Designing a minibinder for peptidase M15A

The target is peptidase M15A from Bacteroidota: MTANRPLSKNFWLHEMIASQSATRFGFTEQFTPPDDVVRNLEALCKHVLQPLRDAIKSPIAVSSGYRCQRVNALIGGAQRSQHLTGHAADIQDFKHGNEFLFRKIIELKLPFDQIINEFNFDWVHVSYDTKGNRRKITEAYKDPSGMTKYRPFTLPR

The starting binder: MERFSRRERERLRRRERFYNILLSLAFRLIQNFGFDPDYVVYYVNPMLRNPKAARSTIRFLLSLLD

All structures and binding outcomes described here are computed predictions, not measurements.

1. What do F27T and Q31Y do to the starting binder? F27 rests against target N4 and H14, and Q31 against target W12. The pair is predicted to be neutral, so the starting design remains the parent sequence. T27 reaches only H14 and Y31 has no lasting partner, but new contacts elsewhere, including binder F18 with target F94, may compensate.

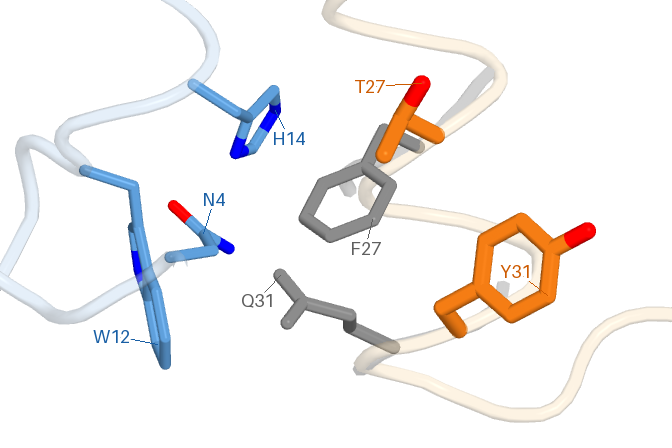
F27T and Q31Y with target N4, W12 and H14; close-ups show old side chains in gray, new ones in orange and target residues in blue. In every panel, a dashed line is a polar contact in that particular model; the text goes by what most predictions agree on, which may be fewer bonds.

2. How does the binder respond to R15L and R28A? R15 sits near a like charge, target R24, while R28 forms a salt bridge with target E15 and a hydrogen bond to the backbone of N10. This mutant underperforms in silico and is dropped. Neither new residue holds a contact, and losing the bonds of R28 probably costs more than easing the repulsion saves.

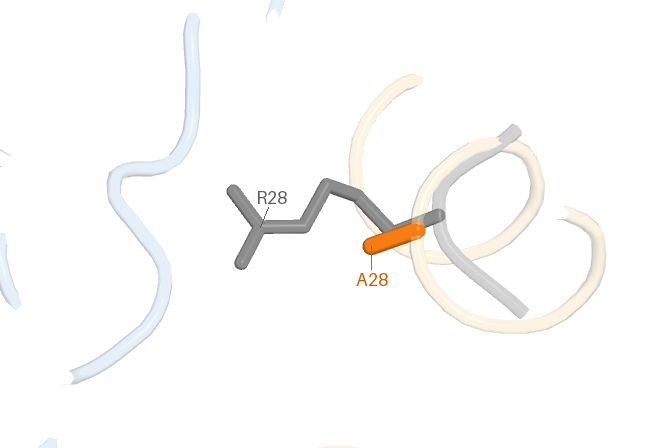
R28A, with the old binder laid onto the new pose and no target residue close enough to draw.

3. What about two aromatics, R13Y and R59W? R13 touches target I75 close to the positive R67, and R59 hydrogen bonds to the backbone of target F94. The mutant scores level with the parent sequence, which stays. Y13 hydrogen bonds to target R67 and D90 and lies against I75 and W123, while W59 meets F94 and K95. The contacts do not explain why these additions bring no net gain.

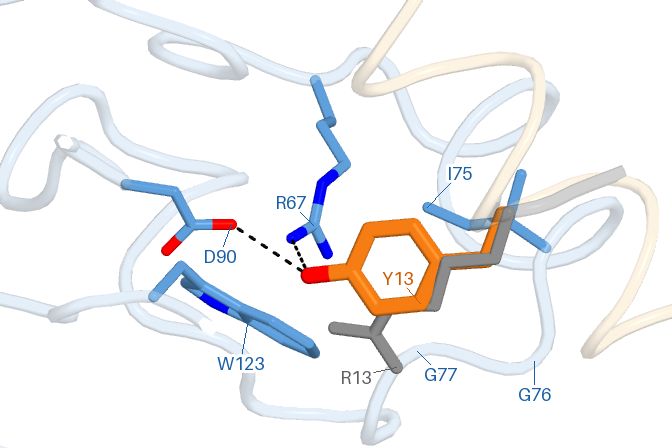
R13Y with target R67, I75, G76, G77, D90 and W123.

4. Does it matter if F4L and R17K replace residues with similar ones? F4 leans on target L74, and R17 lies against target S63 and W123 while forming a salt bridge with D122. Predicted binding is weaker, and the pair is set aside. K17 keeps the same partners, but L4 only grazes L74. The smaller side chain at position 4 is a plausible cause, though lysine also offers fewer hydrogen bonding options than arginine.

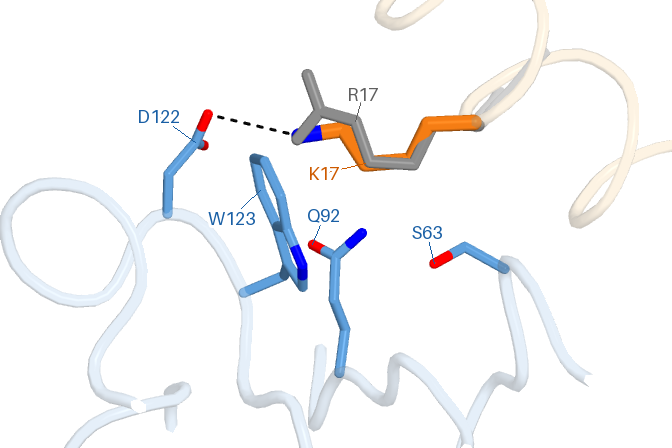
R17K with target S63, Q92, D122 and W123.

5. What follows from Y19N and I21D? Both lie in the binder's first helix, where Y19 touches target Q20 and I21 nestles among target A61, S63 and F94. The pair is predicted to be strongly deleterious and is discarded. The binder can no longer be placed reliably on the target. Burying a charged aspartate in a largely nonpolar patch is a likely reason, and both new residues are poor helix formers.

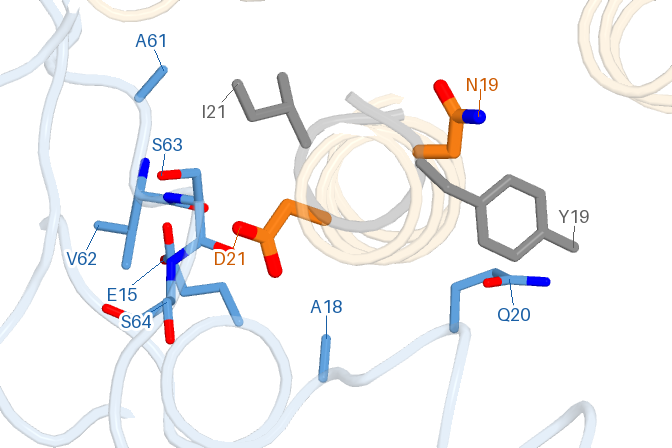
I21D and Y19N laid onto the parent's pose, with target E15, A18, Q20, A61, V62, S63 and S64.

6. How do R9L and I21N fare? R9 only skims target residues A73 to G76, while I21 sits against target A61, S63 and F94. The mutant scores far below the parent sequence and is not kept. Again the binding position is uncertain. Asparagine is uncharged, so if position 21 is responsible, polarity alone may be enough to disrupt it.

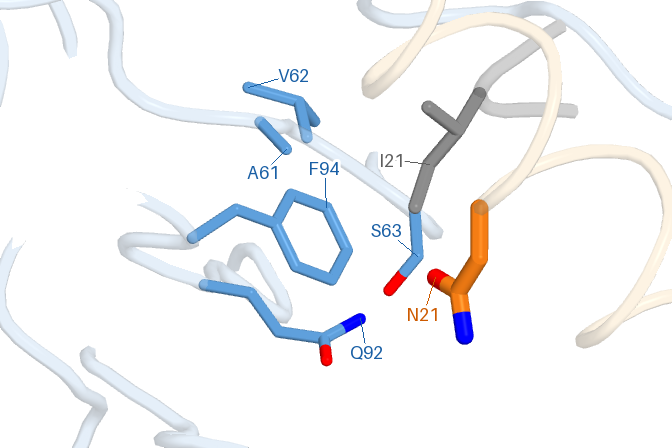
I21N with target A61, V62, S63, Q92 and F94.

7. What happens with two glutamines, Y19Q and L62Q? Y19 contacts target Q20, and L62, in the third helix, contacts target P59 and F94. This mutant outperforms in silico and becomes the parent sequence. Q19 still meets Q20, and Q62 keeps only P59. Elsewhere, binder R17 gains a hydrogen bond to target Q92, F18 reaches F94 and L23 reaches Q20, while some other contacts fade. A shift in how the binder sits may explain the gain, but neither substitution can be credited alone.

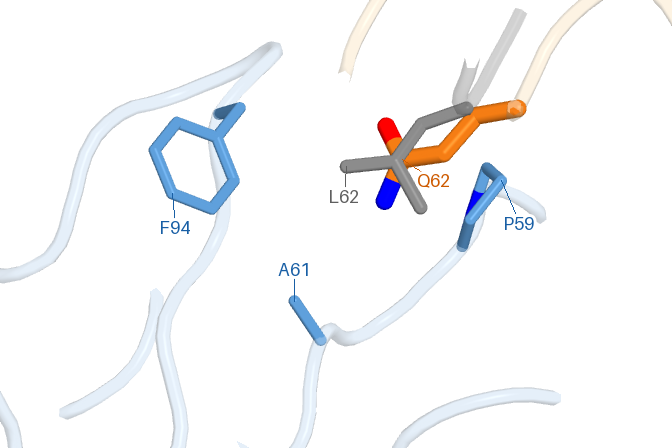
L62Q with target P59, A61 and F94.

8. What is the effect of E16N and R55E? E16 hydrogen bonds to target S19 and S21, and R55 lies along target F94. Together they are expected to reduce affinity, so neither is retained. N16 keeps just one hydrogen bond, to S21, probably because it is shorter. E55 still touches F94, although its reversed charge could also contribute.

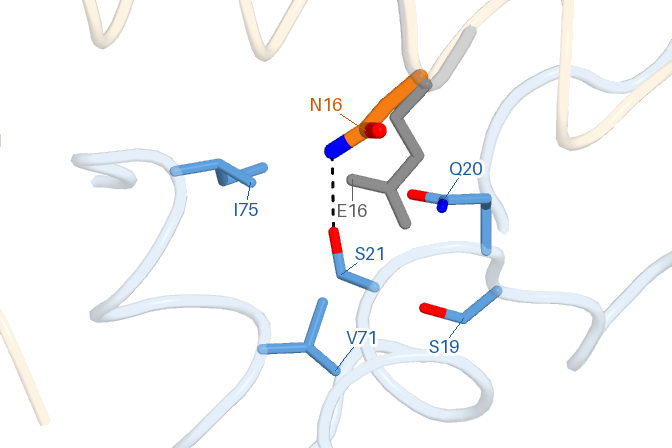
E16N with target S19, Q20, S21, V71 and I75.

9. How does R59Y do on its own? In the current parent, R59 rests against target F94 and K95. The substitution is predicted to be deleterious and is rejected. Y59 touches K95 but loses F94. Tryptophan reached both in mutant 3, which suggests that keeping F94 matters more than having a ring here.

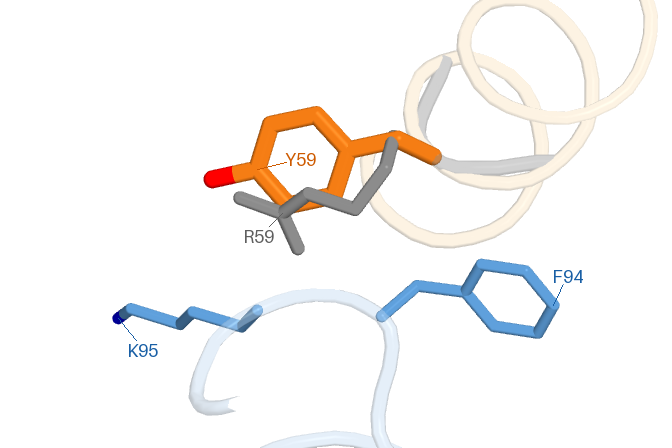
R59Y with target F94 and K95.

10. Where do I21Q and F27I lead? I21 still occupies the patch formed by target A61, S63 and F94, and F27 lies by target N4 and H14. Predicted binding is much weaker, and the parent sequence stands. No dependable arrangement of the complex emerges. Three mutants with a polar residue at position 21 now share this result, which points to that site, although each carries a second substitution.

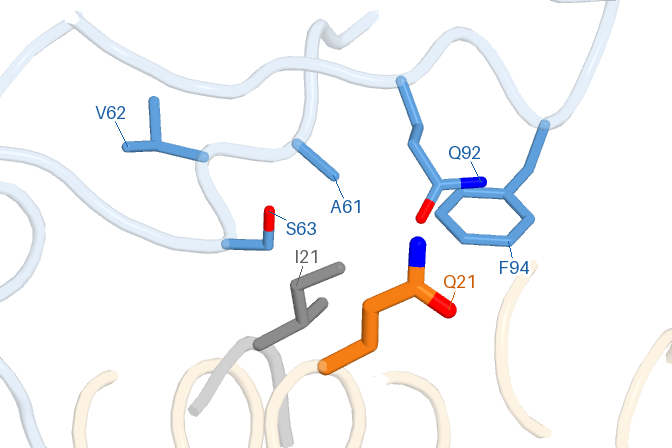
I21Q laid onto the parent's pose, with target A61, V62, S63, Q92 and F94.

11. What comes of R6K and R55W? R6 hydrogen bonds to the backbone of target S145 and G146 and touches M147, while R55 contacts target F94. The mutant underperforms by a wide margin in silico and is dropped. K6 makes only glancing contact, perhaps because it lacks arginine's broad hydrogen bonding tip. W55 keeps F94, but its bulk may disturb binder F18 and R59, which lose target F94 and K95 respectively.

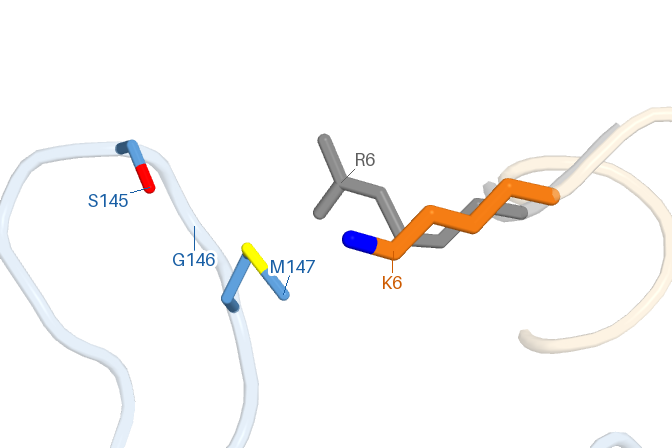
R6K with target S145, G146 and M147.

12. How do I21V and P51E compare with the parent? I21 contacts target A61, S63 and F94, whereas P51, in the third helix, has no regular target partner. The pair is expected to enhance affinity and is carried forward. V21 keeps A61 and S63 but releases F94, and E51 stays off the target. Binder E16 trades its hydrogen bonds to two serines for a salt bridge with target R67, though it also nears the negative D90. Valine may let the helix settle differently while staying nonpolar, or removing proline may steady the third helix.

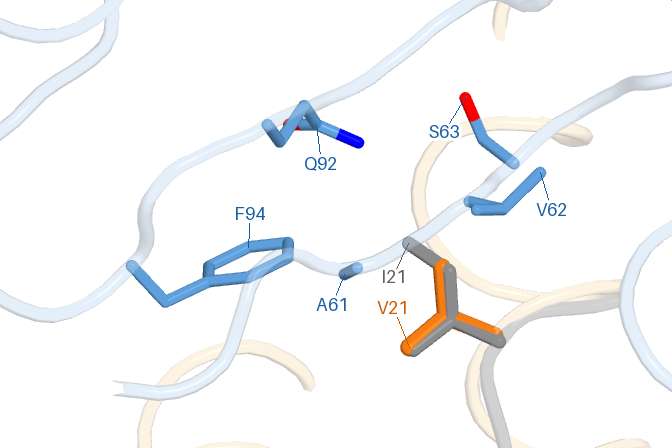
I21V with target A61, V62, S63, Q92 and F94.

13. What do two leucines, F4L and R9L, change? F4 now touches target F25 and L74, and R9 runs along target L74, I75 and G76 with a hydrogen bond to the backbone of A73. The mutant scores below the parent sequence and is left behind. L4 scarcely reaches L74, as in mutant 4, and L9 keeps only I75. Both leucines seem too short to cover this surface.

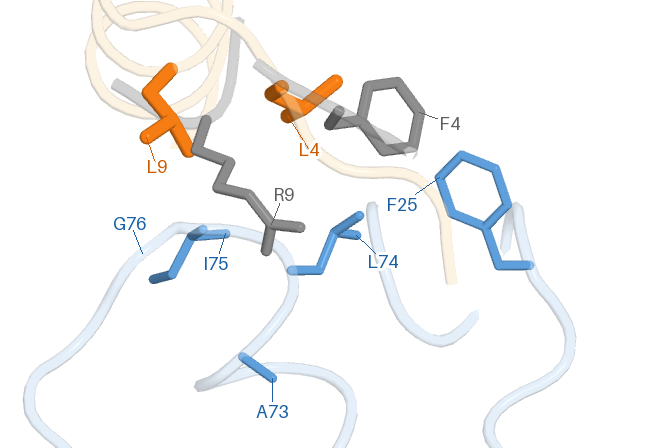
R9L and F4L with target F25, A73, L74, I75 and G76.

14. What does one added hydroxyl, F27Y, do? In this parent, F27 contacts only target H14. The substitution is predicted to be beneficial and joins the parent sequence. Y27 spans both N4 and H14, and binder R15 no longer sits near the like charge of target R24. Tyrosine's extra length and polar tip plausibly suit these two polar neighbors, though no new hydrogen bond is seen.

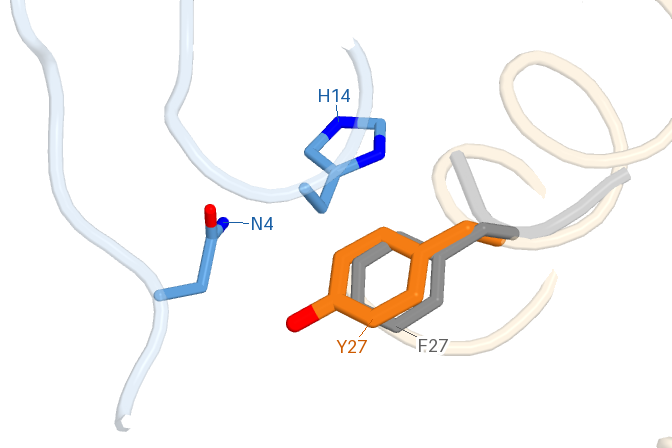
F27Y with target N4 and H14.

15. How are E10K and L23F received? E10 forms a salt bridge with target K142, and L23 touches target Q20. The pair is expected to reduce affinity sharply and is not adopted. K10 puts a positive charge beside K142, and binder E16 loses its bridge to target R67. Since F23 keeps Q20, the charge reversal is the likelier cause.

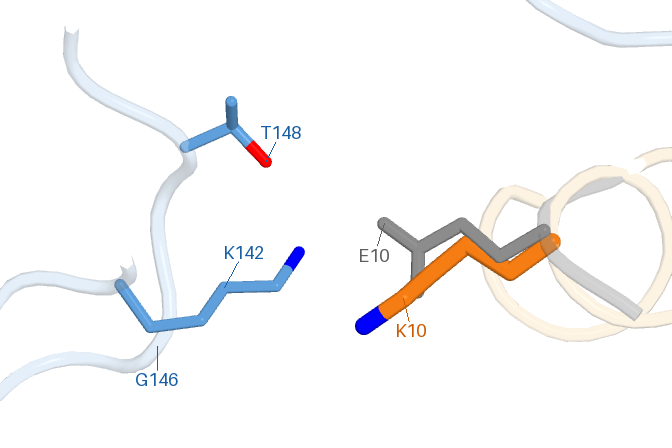
E10K with target K142, G146 and T148.

16. What does L12K do in the first helix? L12 lies against target L74. Predicted binding is far weaker, so the parent sequence is unchanged. K12 finds no stable partner, and binder F4, R9 and E16 lose target F25, I75 and R67 respectively. A charged side chain apparently cannot replace this leucine pairing, whose loss seems to unsettle its neighbors.

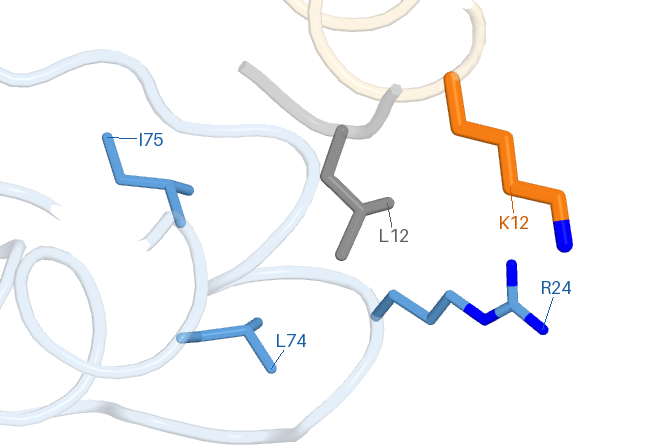
L12K with target R24, L74 and I75.

The best design carries Y19Q, I21V, F27Y, P51E and L62Q. It scores far above the starting binder, and its interface is modelled with confidence: MERFSRRERERLRRRERFQNVLLSLAYRLIQNFGFDPDYVVYYVNPMLRNEKAARSTIRFLQSLLD

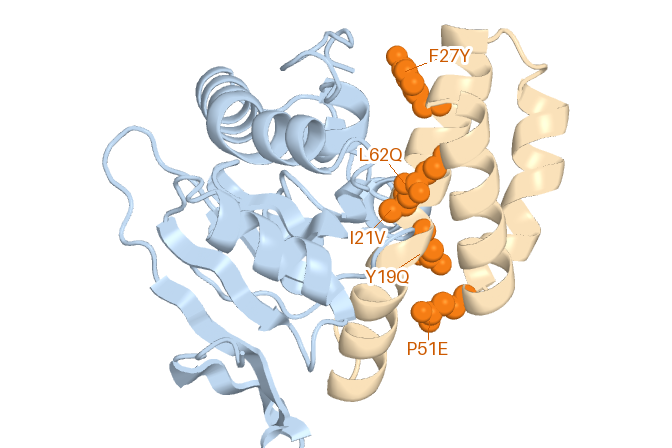
The final complex, with the target in pale blue, the binder in pale orange and side chains that differ from the start as orange spheres.

For this target, the predictions favor a long first helix anchored by nonpolar residues: valine at binder position 21 against target A61 and S63, and leucine at 12 with the preceding loop's phenylalanine at 4 against target L74. They favor tyrosine at 27 beside target N4 and H14, and glutamates at 10 and 16 facing target K142 and R67. Arginines at 6, 9 and 17 reach target M147, the A73 to G76 stretch and W123, while those at 55 and 59 in the third helix cover target F94. Glutamine suits positions 19 and 62, at least as a pair.

The predictions argue against polar or charged residues at 21, lysine at 10 or 12, tyrosine at 59, and shorter side chains at 4, 6, 9 and 16. Only the evidence at 12, 27 and 59 includes single substitutions, so the other preferences are less certain.